The site on this target, a Ubiquitin Mut7-C domain-containing protein from Pseudomonadota, poses a mixed chemical problem. Leucines and aromatic rings lie beside polar loops and charged side chains, so a binder has to cover greasy surface while leaving nearby polar groups with partners, whether its own atoms or water.

The target sequence: MKITFKLFAGLSEFLPAGAVRNAITLEVPESCSLNDLIDQHRIPRDQVHLVLINGTSRQESERDDPILNGGDAVAMWPPVAGG

The starting design, a 94-residue minibinder: GASGLSESDIMTILLSFLYEGEEEEIDPEIVKLVKKLAKVILKKIGGKSLYEEDDTISFGEEGELTISMDELMNAKSIKDKKKLLKKLIKEAKQ

Computed backbone of the complex, before any changes:
Amino acid sequence: MKITFKLFAGLSEFLPAGAVRNAITLEVPESCSLNDLIDQHRIPRDQVHLVLINGTSRQESERDDPILNGGDAVAMWPPVAGG
Amino acid sequence: GASGLSESDIMTILLSFLYEGEEEEIDPEIVKLVKKLAKVILKKIGGKSLYEEDDTISFGEEGELTISMDELMNAKSIKDKKKLLKKLIKEAKQ
Repeated sequence: MKITFKLFAGLSEFLPAGAVRNAITLEVPESCSLNDLIDQHRIPRDQVHLVLINGTSRQESERDDPILNGGDAVAMWPPVAGG
Repeated sequence: GASGLSESDIMTILLSFLYEGEEEEIDPEIVKLVKKLAKVILKKIGGKSLYEEDDTISFGEEGELTISMDELMNAKSIKDKKKLLKKLIKEAKQ
């Protein structure tokens, strides 16, 4: 399935070549989880604070669940500095 | 299940763009203004959804409130950040 993967602020350095405006289109298995995306891009899990799917937030407890669908947009932000 | 945006989520997004690339301690007065703006946004849109498109962040499913990412990132000094946040709070209340 194809998803749009977006990484903002300091997380944008983990985007692979070919990313445009903080985003890249990925082909992933239908069983792919949020933590799979995080791990595949070598992002330390504790550097991912806010995760949105299609503009709505998802809790950390859902990050191992099969909640992604084809056409989804996934966006991630790190913790705010000073925290 | 999917949930709407919280005050904390909106603060994370706004601070992320205001302090892009910075690892320094965030000014407490900026945090107060961002919290105030986040509360106004949340009250206006009910915390439903956010869309990122081109240069803008749109809150609400019909873009009831739109904020420029470039405008946030271009406010470099604490003085400029405060001025921008006060302007945005006023606009969000309208």

All structures and changes in binding described here are computed, and none has been measured at the bench.

At the start, the binder's N-terminal loop lies along target S57, R58 and E62. Its first helix covers target F8, H49, L50, W77 and V80, and its first strand makes a backbone hydrogen bond to target G55. Every swap is in the binder, and each variant is built on and compared with the best design so far.

## Variant 1

The swaps are F to I at position 17, E to P at 22 and K to R at 48. Binder F17, in the first helix, rests against target F8, while the two loop residues only graze the target. Together they are expected to hurt. I17 no longer meets target F8, and binder D9 loses its hydrogen bond to target S57. The missing ring is a plausible cause, though it is not tested alone.

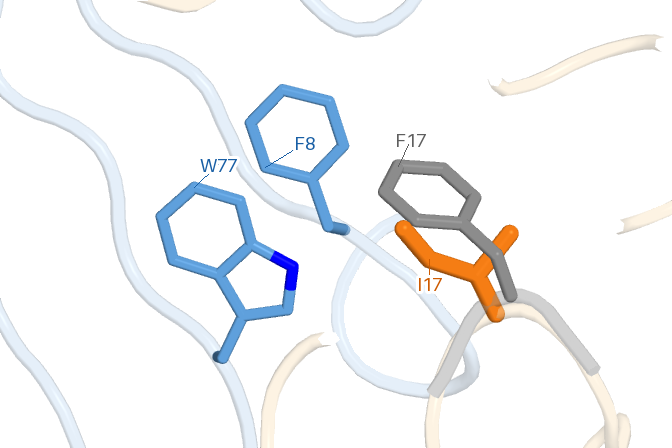
F to I at position 17, with the old side chain gray, the new one orange, and target F8 and W77 blue. Throughout, dashed lines are the polar contacts of just the one model drawn; the text follows the consensus of the predictions, so the two can differ.

## Variant 2

Three strand residues change: S to D at position 49, Y to P at 51 and E to D at 52. The first two only skim the target, but E52 forms a salt bridge with target K6 and lies against F8 and W77. This set is expected to hurt. D49 gains contact with target T56, while D52 loses the bridge and both rings. Aspartate may be too short at 52, and proline generally suits strands poorly.

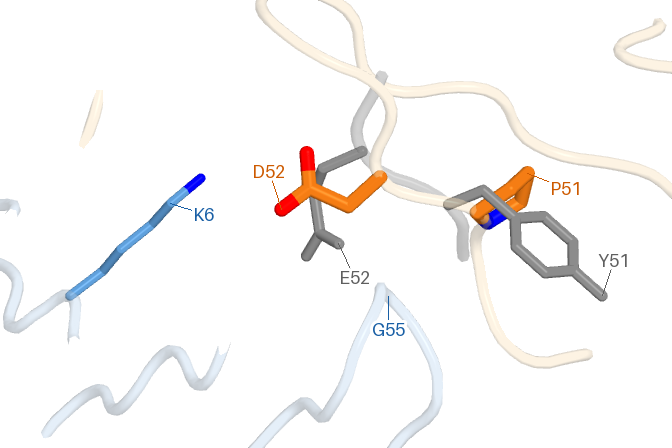
E to D at position 52 and Y to P at 51 near target K6 and G55, with the old binder overlaid on the new pose.

## Variant 3

This variant combines D to E at position 9, I to Y at 26 and E to G at 52. Helix residue D9 touches target L50 and bonds to S57, loop residue I26 meets target V80 and A81, and E52 spans target K6, F8 and W77. The combination is expected to hurt. E9 keeps its contacts, but Y26 loses target A81 and G52 leaves the rings. Removing the side chain at 52 probably contributes.

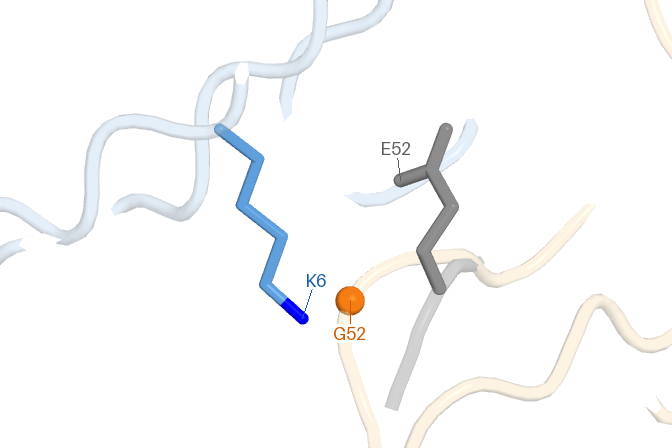
E to G at position 52 near target K6, with the old binder overlaid on the new pose.

## Variant 4

G to T at position 4 comes with S to Y at 16. The backbone of loop residue G4 bonds to target S57, and helix residue S16 brushes target A9 and W77. The pair is expected to hurt badly. No reliable binding pose emerges, so contacts cannot explain it. Tyrosine may crowd the helix face, or the loop may need glycine's flexibility.

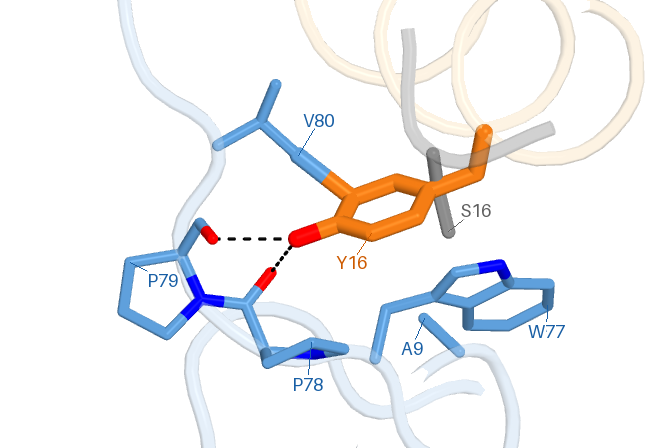
S to Y at position 16, with target A9, W77 and V80.

## Variant 5

Here the swaps are F to Y at position 17, which sits against target F8, and S to Y at 49, which grazes target G55 and T56. They are expected to hurt. Y17 still meets target F8 and Y49 makes little contact, so the contacts offer no clear reason.

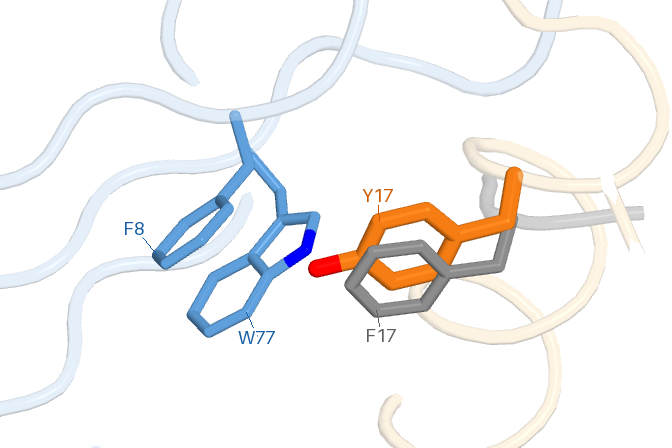
F to Y at position 17 beside target F8 and W77.

## Variant 6

A single swap, L to S at position 5, replaces an N-terminal loop residue that leans on target L52. It is expected to hurt. Serine finds no lasting contact, the pose shifts, and the binder's first three residues lose interactions with target S57, R58 and E62. The leucine seems to anchor this loop.

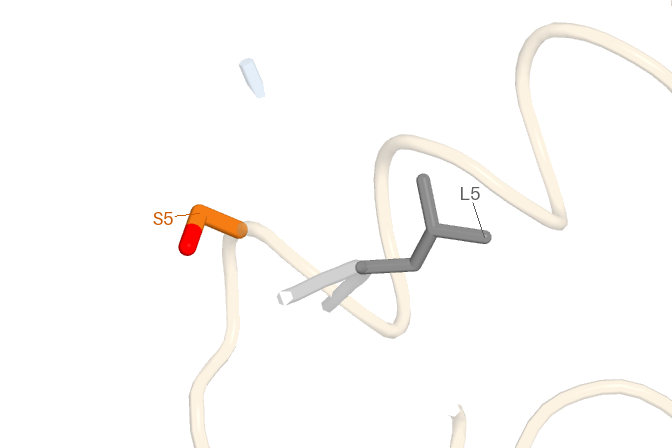
L to S at position 5, with the old binder overlaid on the new pose and no target residue near enough to draw.

## Variant 7

S to Y at position 16 is joined by L to S at 50 and E to I at 52. Binder L50 rests on target L52 and makes the backbone bond to G55, while binder S16 grazes target W77 and E52 lies against it. A large loss is predicted: the swaps are expected to hurt severely. The binder cannot be placed with confidence. Y16, shared with variant 4, is a suspect, so this says little about isoleucine at 52.

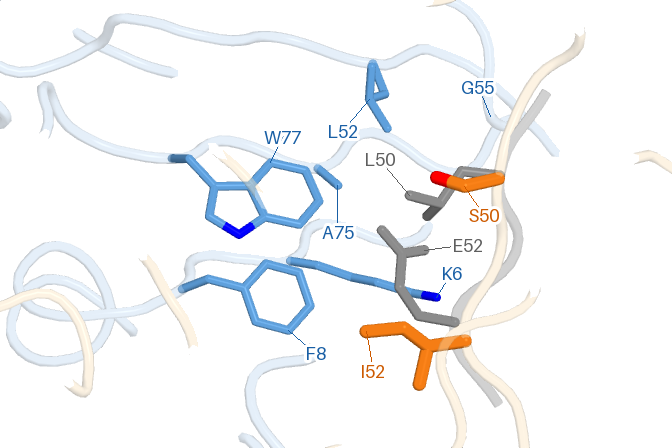
E to I at position 52 and L to S at 50, laid onto the earlier pose, with target K6, F8, L52, G55 and W77.

## Variant 8

E to V at position 24 alters a loop residue with no stable target contact. It is expected to make little difference and is not kept. Valine also finds no partner, which probably explains the indifference despite small contact changes around target W77.

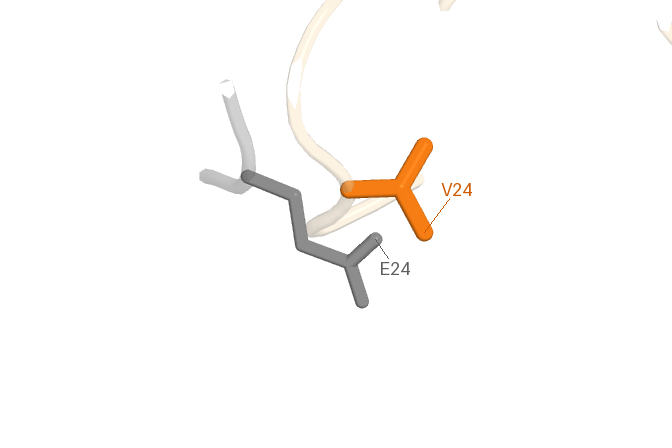
E to V at position 24, with no target residue near enough to draw.

## Variant 9

The swaps are I to F at position 13 and L to T at 50. Helix residue I13 sits against target L50 and W77, and binder L50 against target L52. Changing both is expected to hurt greatly, and leaves no trustworthy pose. Phenylalanine could be too bulky, or threonine too small and polar.

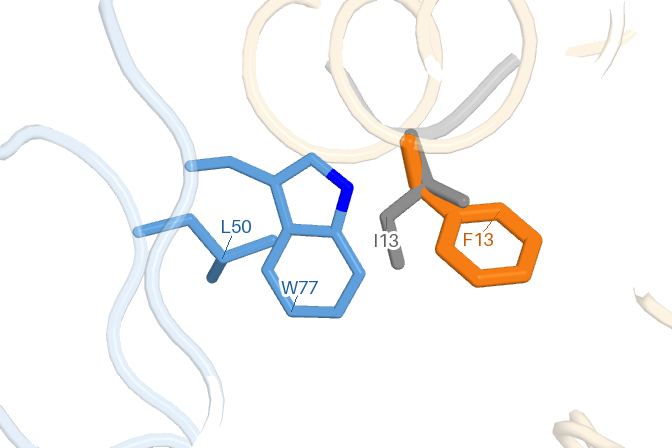
I to F at position 13 beside target L50 and W77.

## Variant 10

This variant makes A to E at position 2, L to E at 50 and D to Y at 54. The old residues meet target R58, L52 and R21 respectively, the last through a salt bridge. The set is expected to hurt. In a shifted pose, E2 makes a backbone bond to target Q59, but E50 loses both its packing and its bond to target G55, and Y54 has no lasting partner. A charge at 50 probably suits the target's leucine poorly.

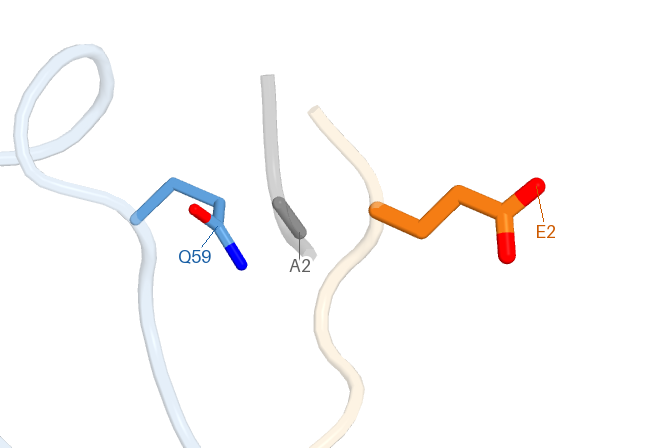
A to E at position 2 near target Q59, with the old binder overlaid on the new pose.

## Variant 11

A to P at position 2 is paired with E to L at 52. A2 touches target R58, and E52 bridges to target K6 while lying on F8 and W77. The pair is expected to help, and it replaces the starting design as the best design so far. P2 keeps its contact. Binder L52 covers both rings and makes a backbone hydrogen bond to target K6. Elsewhere, binder S16 gains a hydrogen bond to target W77, and binder D9 loses its bond to target S57. Leucine may suit the aromatic patch better than a carboxylate, and proline may stiffen the loop, but their effects cannot be separated.

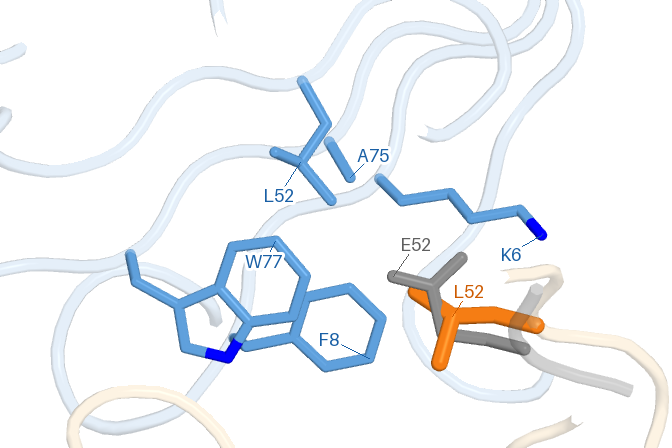
E to L at position 52 among target K6, F8, L52, A75 and W77.

## Variant 12

S to T at position 3 changes a loop residue whose backbone pairs with that of target S57. Binding is expected to stay about the same, so serine remains. T3 keeps the pairing and adds a hydrogen bond to the target's S57 backbone, with no evident benefit.

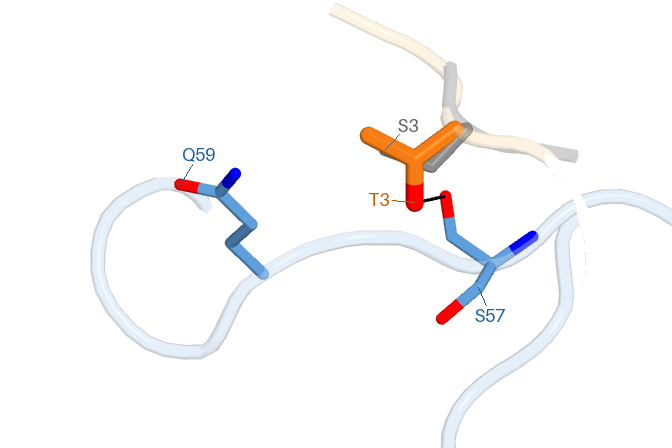
S to T at position 3 near target S57 and Q59.

## Variant 13

L to W at position 5 enlarges the side chain that leans on target L52. The swap is expected to hurt badly. W5 keeps that contact and also touches and bonds to target G55, yet the binder's first three residues lose interactions with target S57, R58 and E62. As with serine, a poor fit here appears to dislodge the N-terminus.

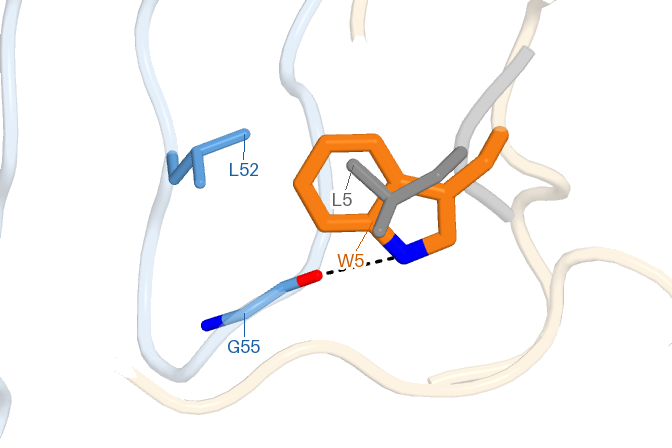
L to W at position 5 beside target L52 and G55.

## Variant 14

S to K at position 49 replaces a strand residue that only skims target G55 and T56. This swap is expected to help and is carried forward. K49 settles against both residues. No salt bridge appears, so the gain may come from lysine's long, flexible chain lying along the target loop.

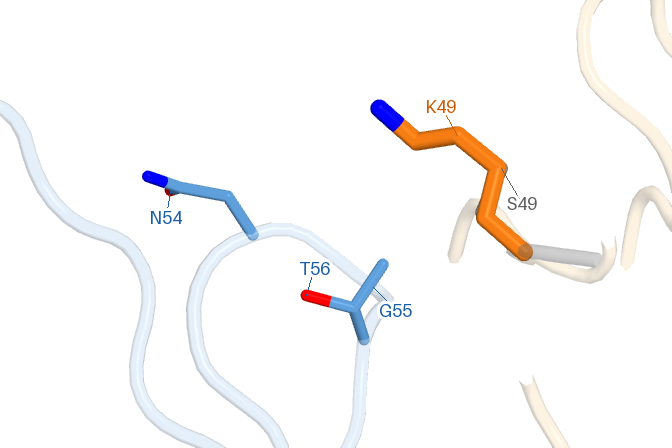
S to K at position 49 beside target N54, G55 and T56.

## Variant 15

The swaps are D to Y at position 9, T to W at 12 and K to N at 49. Both helix residues touch target L50, and K49 lies on target G55 and T56. Together they are expected to hurt severely. No dependable pose is found. Two large rings may overfill the helix face, and the lysine's benefit is presumably lost too.

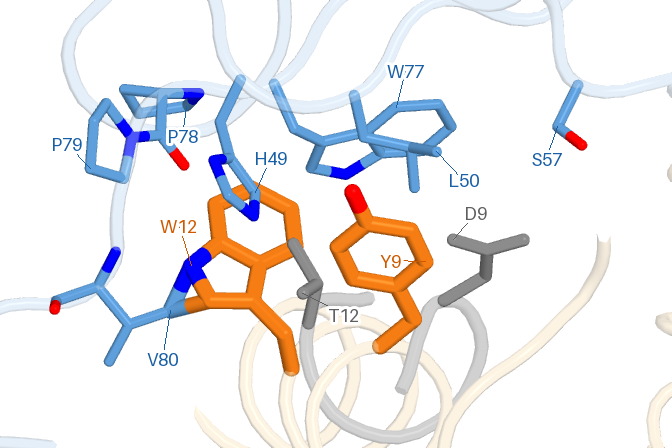
T to W at position 12 and D to Y at 9, with target H49, L50, S57 and W77.

## Variant 16

D to V at position 9 changes just one helix residue facing target L50. It is expected to hurt greatly. Valine touches the same leucine, so the contacts do not explain the loss. Its branched shape may disturb the helix, or the spot may favor a polar group.

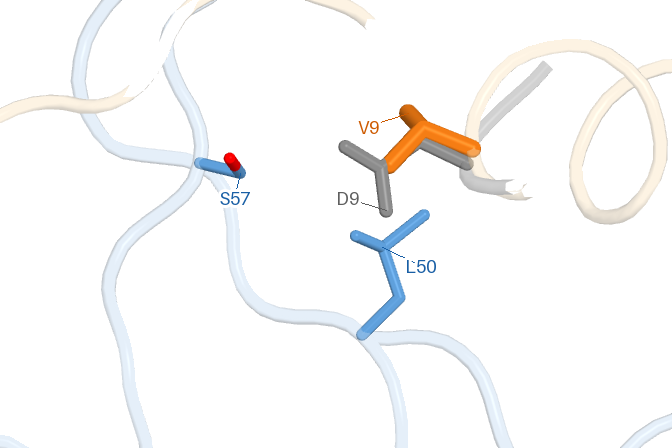
D to V at position 9 near target L50 and S57.

## Variant 17

S to A at position 3 removes the hydroxyl from the residue paired with target S57. That is expected to hurt, although the backbone bond survives. Since threonine is tolerated, the hydroxyl may support the loop in a way the contacts do not show.

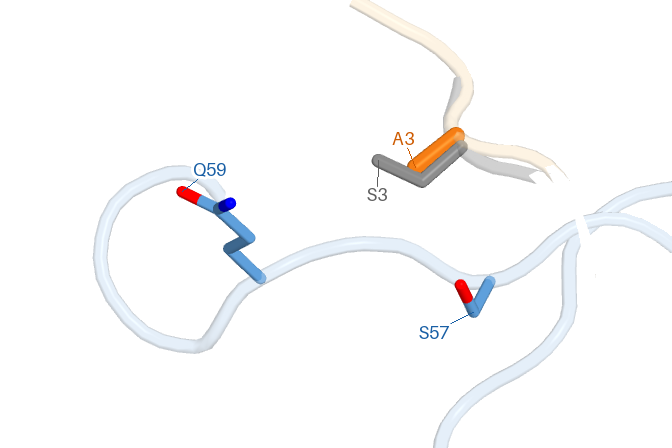
S to A at position 3 near target S57 and Q59.

## Variant 18

P to T at position 2 accompanies D to E at 54. P2 rests on target R58, and D54 now only grazes target R21. The two are expected to hurt badly. Both new side chains contact those arginines, but binder G1 and S3 lose their bonds to target E62 and S57. Proline may have been holding the N-terminus in shape.

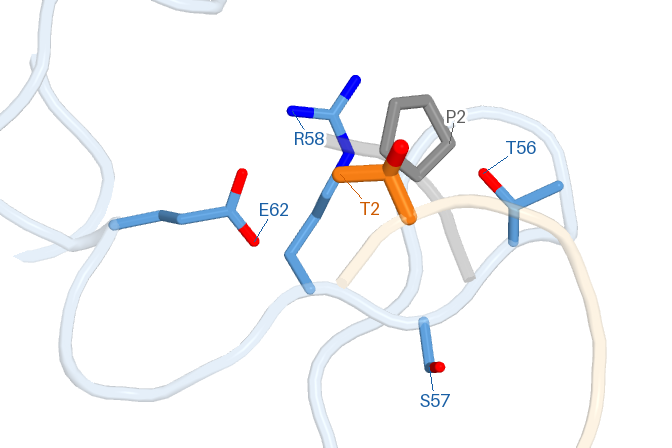
P to T at position 2, with target T56, S57, R58 and E62.

## Variant 19

This variant makes S to G at position 16, E to Q at 20 and I to T at 45. S16 lightly touches target A9, W77 and V80, loop residue E20 grazes target A9, and I45 in the second helix has no lasting target contact. The set is expected to help, and all three are kept. G16 and Q20 make only faint contact, and T45 none. Binder D70 gains a salt bridge with target R21, while binder I26 leaves target A81. Glycine may let the helix settle, but no single swap can take the credit.

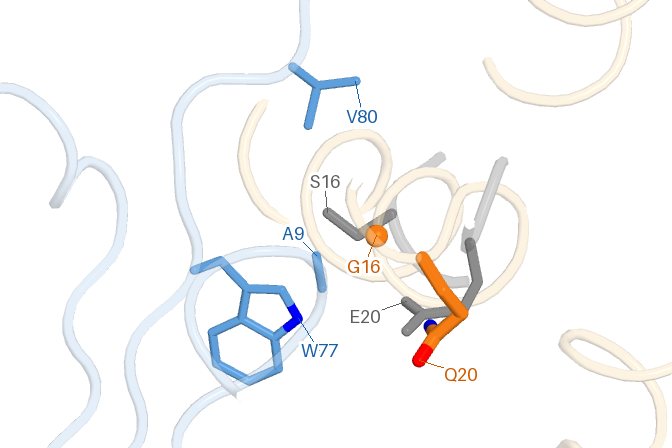
S to G at position 16 and E to Q at 20, with target A9, W77 and V80.

## What the target wants

The best design overall: GPSGLSESDIMTILLGFLYQGEEEEIDPEIVKLVKKLAKVILKKTGGKKLYLEDDTISFGEEGELTISMDELMNAKSIKDKKKLLKKLIKEAKQ

It carries P2, G16, Q20, T45, K49 and L52, from variants 11, 14 and 19, and is predicted to bind far better than the start.

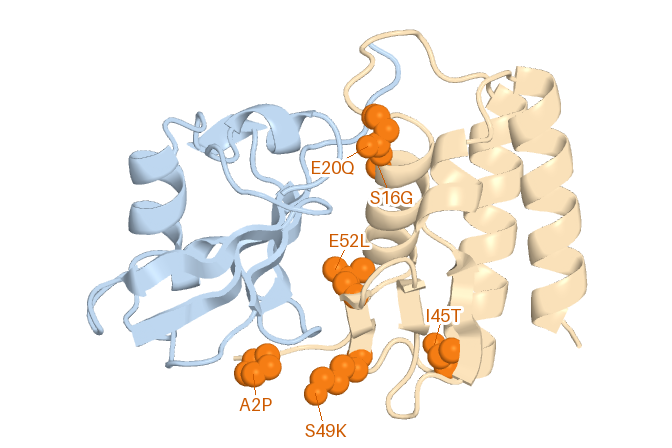
The final complex, with the target pale blue, the binder pale orange and side chains that differ from the start as orange spheres.

The predictions favor closely fitted hydrophobic cover: binder I13 on target L50 and W77, binder F17 on target F8, binder L52 across both rings, and binder L5 and L50 on target L52. Of these, only position 5 is tested alone, and there leucine beats both serine and tryptophan.

Around that core, they favor backbone hydrogen bonds from binder positions 1, 3, 50 and 52 to target E62, S57, G55 and K6 respectively. Single swaps support a small hydroxyl-bearing residue at binder position 3, aspartate over valine at 9 and lysine at 49. Proline at 2 and glycine at 16 are supported only in combinations. Binder D55 and D70 pair with target R21 in the final model, though neither is varied.

The predictions argue against large rings at binder positions 5, 9, 12, 13 and 16, polar residues at 50 and short ones at 52, with the caution that most of these come in groups of swaps. They also disfavor gaining local contacts at the cost of the N-terminal loop's hold on the target.